An arginine on a β-strand, with a long stem to pack against and a charged tip to pair with, is the landmark of this site on an Rv3235 family protein from Arcanobacterium phocae. The binder is a helical miniprotein of 75 residues. All structures and binding outcomes here come from computation rather than experiment.

Target sequence: MKAQQPIDFDDDDRFALDRPLPADIVPATTFSARIVGQAIEVLHGHRPVRQLQSWLASGVYRALVSRAGLNQRLHGPAPQTSRPVIRRIHVNHPRRRIAEVSVVVHDGFRIRAVALRLEIHRNHWIVTALEIA

Starting binder: MSIAELKRELRELRKEARRLERKMNKVLRKIREAGEGSGDREAYKKELERLEKKMLKVMRKIKRVQVRLQEAEAQ

Modelled complex:
Amino acid sequence: MKAQQPIDFDDDDRFALDRPLPADIVPATTFSARIVGQAIEVLHGHRPVRQLQSWLASGVYRALVSRAGLNQRLHGPAPQTSRPVIRRIHVNHPRRRIAEVSVVVHDGFRIRAVALRLEIHRNHWIVTALEIA
Amino acid sequence: MSIAELKRELRELRKEARRLERKMNKVLRKIREAGEGSGDREAYKKELERLEKKMLKVMRKIKRVQVRLQEAEAQ
Repeated sequence: MKAQQPIDFDDDDRFALDRPLPADIVPATTFSARIVGQAIEVLHGHRPVRQLQSWLASGVYRALVSRAGLNQRLHGPAPQTSRPVIRRIHVNHPRRRIAEVSVVVHDGFRIRAVALRLEIHRNHWIVTALEIA
Repeated sequence: MSIAELKRELRELRKEARRLERKMNKVLRKIREAGEGSGDREAYKKELERLEKKMLKVMRKIKRVQVRLQEAEAQ
């Protein structure tokens, strides 16, 4: 920080999260479906986790790396199966630039549920919270 | 709500999510076993839909509790 003057973050933060979505933004439903499918493939050992790094906040990324590593150590890669299929998805926007997403997906073996929080960073969605049941 | 209370709520919600997941997968198997066109299959499909909607609600609560917990731990 340039040690100059205080910045009033309250005004900027409030209005920044309710600004309109960037013109070219992928819909939250589409982005979420892609990320959920890819995250499942990572957990199954069929997709390198680094392919998701640019879409995940660093804490989310590290948690996914850890979980995928544990799965690999305990079970090895999952058998080949059908691609993940989204069964239900619900999106809520507490602010225009924040999406809360809940997903029911068949992962090729069984039905699972996923919750995501998305935020707009530099004109694209970033996953800032991820729970795979 | 305290961090301990948020952690407790998160544990209970995760237990509910696991219970619903097991039940949804049991119903899915019954759908596949029932064969096409049977009345039992249609009843099972409606049950699965109800369970999936309930699971969506549970997952929304989990995420909201996680955000609150993250905020509380950052203080």

That arginine is the target's R88. The binder's helix 2 crosses the strands from R88 past V104 to E100, while helix 1 lies beside I111. Each trial is compared with the template, the best design so far.

## Trial 1: Along helix 2

Predicted binding strength for E52Y+M59L+R60D+Q70N seems far lower than for the template. Y52 packs against the target's R87 and R88 but cannot keep the glutamate's salt bridges. L59 loses methionine's reach to A115, E131 and A133, and D60 gives up a backbone hydrogen bond with S102. Position 70 contributes little either way. The blame cannot be divided.

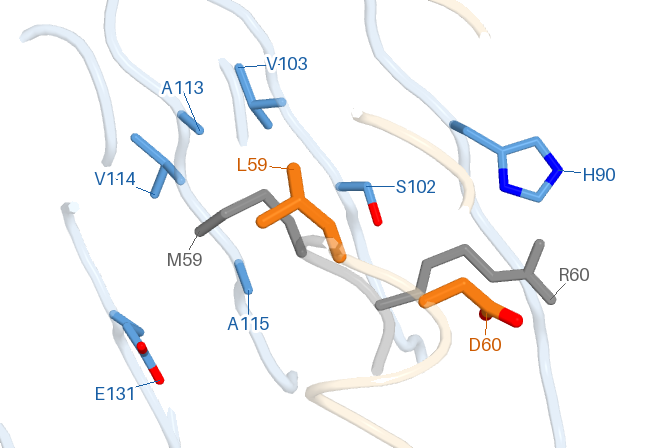
M59L and R60D near the target's S102, A113 and E131, with old side chains gray, new ones orange and target residues blue. These views use one predicted model apiece and draw its polar contacts as dashes; the text counts only contacts that most of the models share.

## Trial 2: Methionine 55

The modelled interaction made by M55L loses much strength against the template. M55 spans the target's V104 and A113, whereas L55 reaches only A113. Leucine is similarly hydrophobic, so its shorter, branched shape is the likely problem.

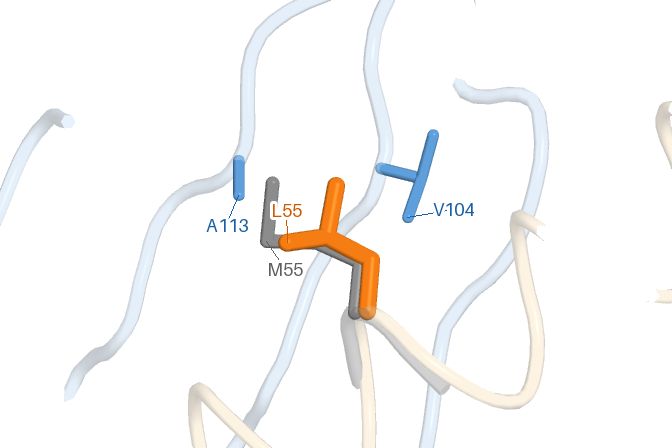
M55L beside the target's V104 and A113.

## Trial 3: Polar positions

E21K+N25S+R60Q+Q66H appears to impair predicted binding severely. K21 gains packing but trades a salt bridge with the target's R110 for a position near the like-charged R112. S25 loses asparagine's hydrogen bond to the I111 backbone, and Q60 only grazes S102. H66 preserves the hydrogen bond to E131. Several of these changes could contribute.

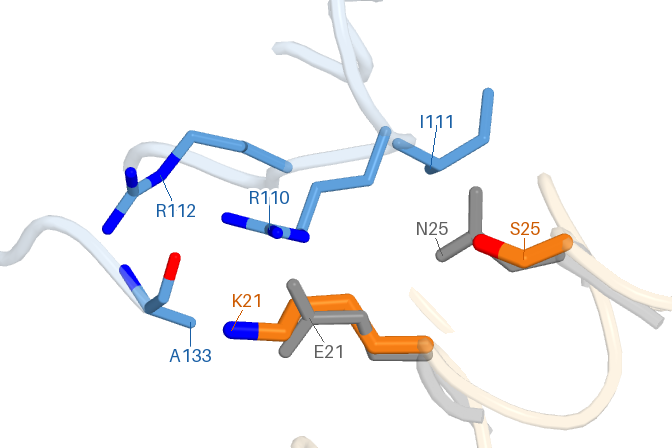
E21K and N25S beside the target's R110, I111, R112 and A133.

## Trial 4: Neutral polar side chains

R14T+E49S+E52N+L56Q is predicted to be highly unfavorable, and no reliable bound arrangement emerges. In the template, R14 pairs with the target's E131, E49 and E52 pair with R88, and L56 packs against R88, S102, V103 and V104. Removing those charges and the leucine together plausibly leaves too little to locate the binder.

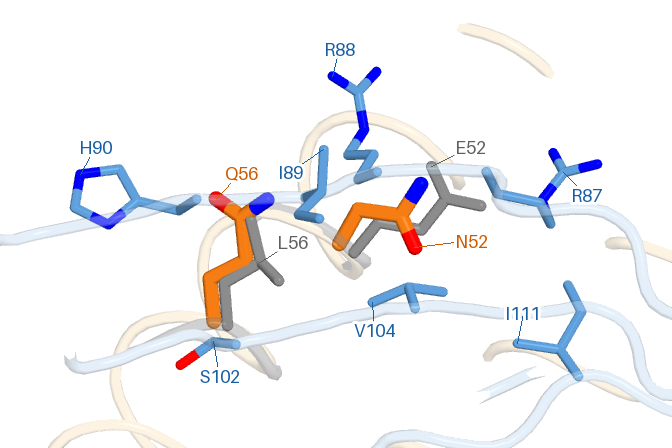
L56Q and E52N near the target's R87, R88 and V104, with the variant laid onto the template's pose.

## Trial 5: Both helices

If N25E+E49W+L56N+K63Y is applied, binding is expected to fall sharply. Again the binder finds no dependable placement. The replaced side chains include N25, which bonds to the target's I111 backbone, and E49 and K63, which pair with R88 and E100. L56 turns polar here too, but its share of the loss is unknown.

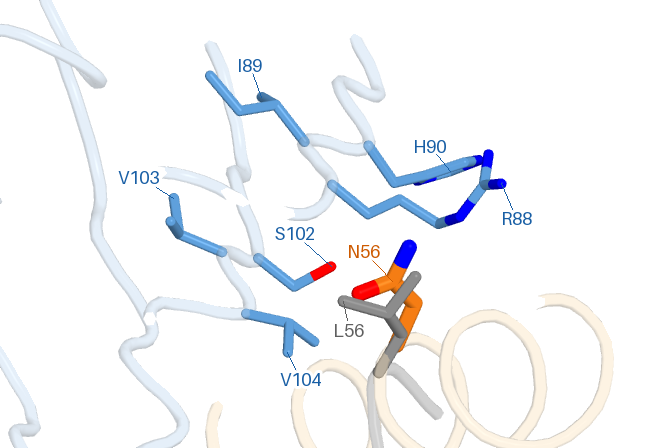
L56N near the target's R88, S102, V103 and V104.

## Trial 6: Helix 1 and position 52

Computed binding with E21Q+M24Y+L28H+E52A worsens greatly. Q21 exchanges the salt bridge with the target's R110 for a hydrogen bond to the A113 backbone. Y24 still rests on I111, but H28 does not. A52, small and uncharged, loses the pairing with R87 and R88, a plausible part of the decline.

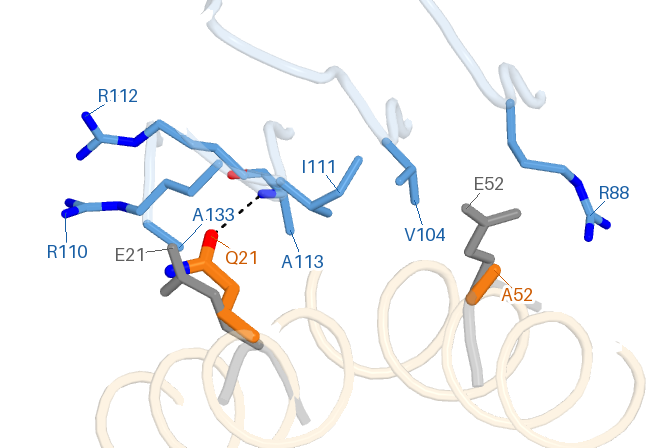
E21Q and E52A with the target's R88, V104, R110 and A113.

## Trial 7: Glutamate 52

Predicted binding strength for E52L seems far lower than for the template, and the bound arrangement becomes uncertain. This replacement isolates position 52. Leucine offers carbon for packing but no charge for the target's R87 and R88, so the salt bridges are probably what matters.

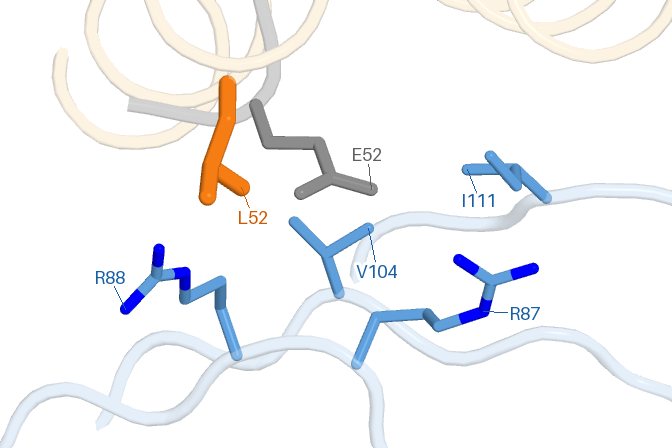
E52L near the target's R87, R88, V104 and I111.

## Trial 8: Glutamine 66

The modelled interaction made by Q66L gains strength over the template. Q66 hydrogen-bonds to the target's E131, while L66 packs against it, and the binder's Q70 gains a hydrogen bond to the T128 backbone. A glutamate's stem can serve as a nonpolar surface, which may explain the gain. Q66L enters the template.

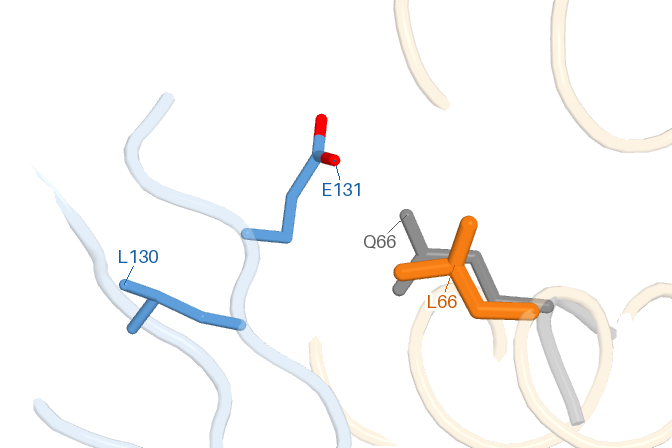
Q66L beside the target's L130 and E131.

## Trial 9: Valine 67

V67A appears to impair predicted binding. V67 only brushes the target's R117 and A129, and A67 makes no lasting contact, which hardly explains the result. The valine may help seat the helix, since the binder's L56, M59 and R64 each lose an interaction.

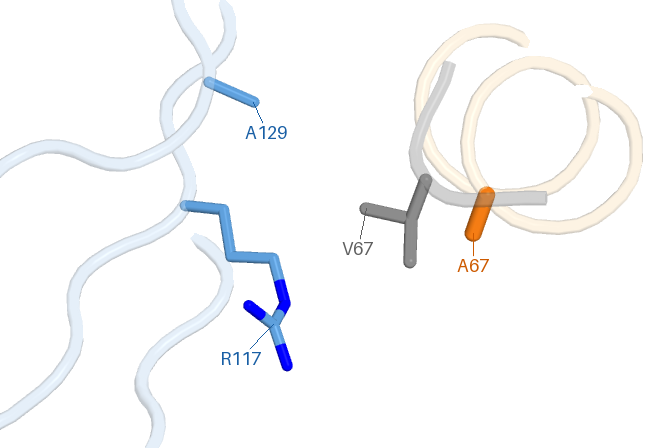
V67A near the target's R117 and A129.

## Trial 10: Four charged positions

R18Q+E21I+R60K+K63L is predicted to be favorable. K63 lies against the target's E100, A115 and R117, and L63 extends that packing to L116 and A129 without placing a positive charge near R117. I21 gives up the R110 salt bridge to pack on A133, which Q18 grazes. K60 makes a backbone hydrogen bond with S102. Better nonpolar fit is a reasonable explanation, though no replacement can be credited alone. All four join the template.

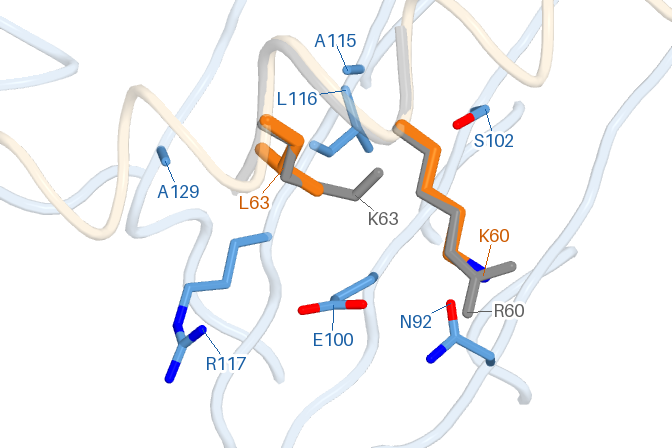
K63L and R60K near the target's E100, S102, A115, R117 and A129.

## Trial 11: Glutamine 18

If Q18R is applied, binding is expected to stay about flat. Restoring arginine removes only a glancing contact with the target's A133, suggesting that Q18 adds little to the previous gain. The template keeps Q18.

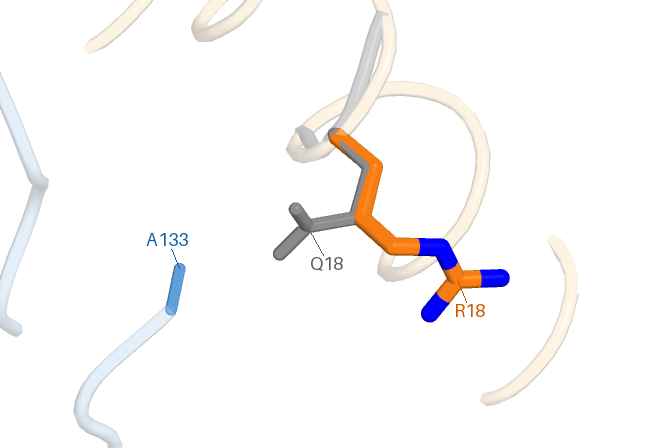
Q18R near the target's A133.

## Trial 12: Arginine 64

Computed binding with R64H holds. A hydrogen bond replaces the salt bridge with the target's E100, so a full charge seems unnecessary here. The template retains R64.

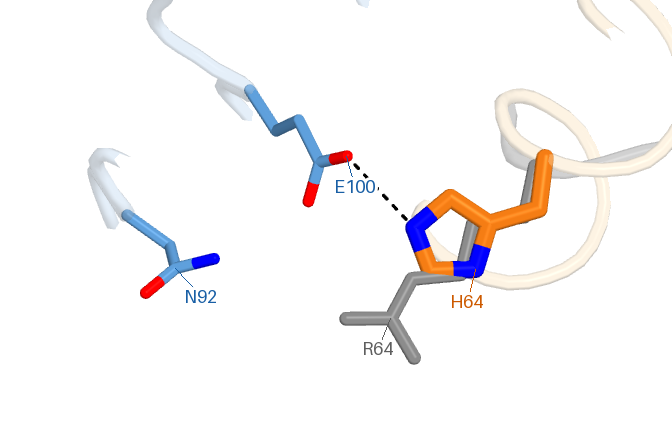
R64H beside the target's N92 and E100.

## Trial 13: Around the target's R88

Predicted binding strength for N25T+L48I+E52Q+L56Y seems far lower than for the template. Q52 resembles glutamate in shape but forms no salt bridges with the target's R87 and R88. The bulkier Y56 reaches H90 and loses V103 and V104, while T25 and I48 largely let go of I111. The result fits a need for charge at position 52 without isolating it.

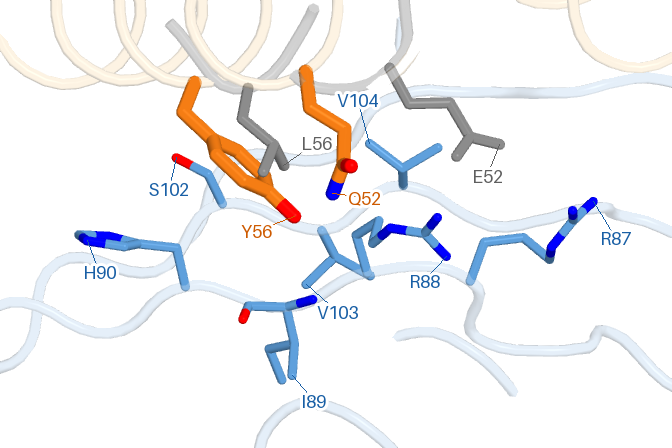
L56Y and E52Q near the target's R87, R88, H90 and V104.

## Trial 14: Isoleucine 21

The modelled interaction made by I21L roughly keeps the strength of the template. Leucine still packs on the target's A133 and adds I111 and R112, but the wider contact brings no evident benefit. I21 stays.

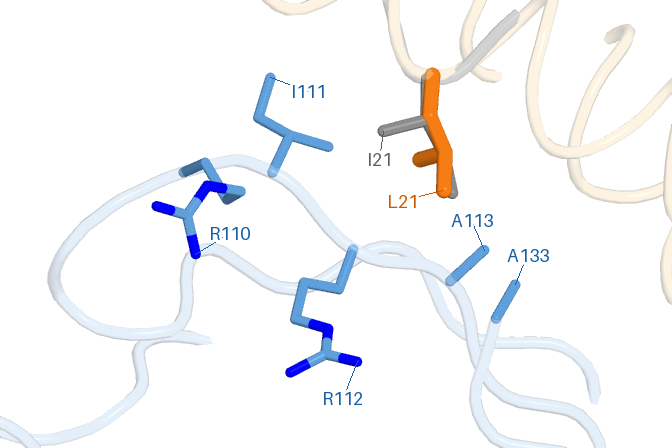
I21L beside the target's I111, R112 and A133.

## Trial 15: Position 55 again

M55Q appears to have almost no effect on predicted binding. Glutamine, long and unbranched near the backbone like methionine, retains both V104 and A113 on the target. Although leucine was tested on an earlier template, the contrast suggests that reach matters more than hydrophobicity. M55 stays.

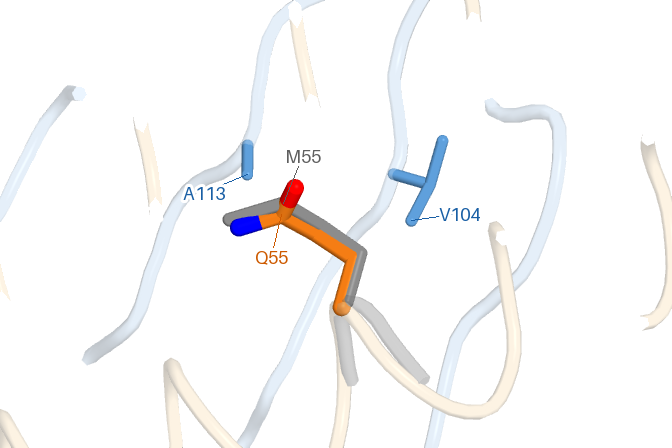
M55Q beside the target's V104 and A113.

## Trial 16: Glutamate 49

E49D is predicted to be essentially neutral. The shorter aspartate loses packing against the target's R88 but keeps the salt bridge, which is apparently enough. The template is unchanged.

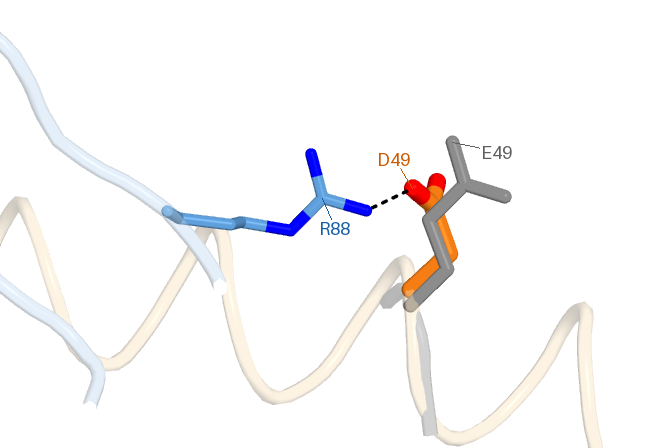
E49D beside the target's R88.

The best design overall is the template from trial 10, carrying R18Q+E21I+R60K+K63L+Q66L. Its predicted binding is far better than that of the starting binder, and its interface is modelled with confidence.

Final binder: MSIAELKRELRELRKEAQRLIRKMNKVLRKIREAGEGSGDREAYKKELERLEKKMLKVMKKILRVLVRLQEAEAQ

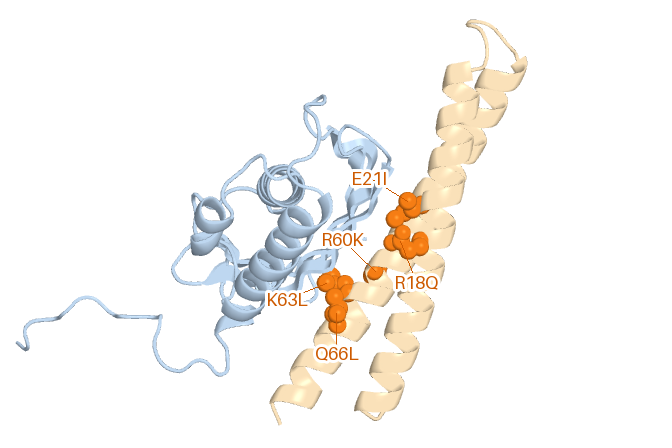
The final complex, with the target pale blue, the binder pale orange and side chains that differ from the start as orange spheres.

The predictions favor a binder that answers the target's R87 and R88 with glutamate at position 52, supported by either acidic residue at 49. Over V104 and A113, position 55 calls for a long, flexible side chain such as methionine or glutamine. L56 and M59 cover the neighboring strand surface, and N25 bonds to the I111 backbone. These are worth keeping, although they are only ever replaced in combinations.

Farther along helix 2, the predictions favor leucine at 66, valine over alanine at 67 and, on combined evidence only, leucine at 63. Position 21 accepts isoleucine or leucine against A133, and positions 18 and 64 tolerate the alternatives tried. The changes to avoid are removing the charge at 52, placing leucine at 55 and, less certainly, putting a polar or bulky side chain at 56.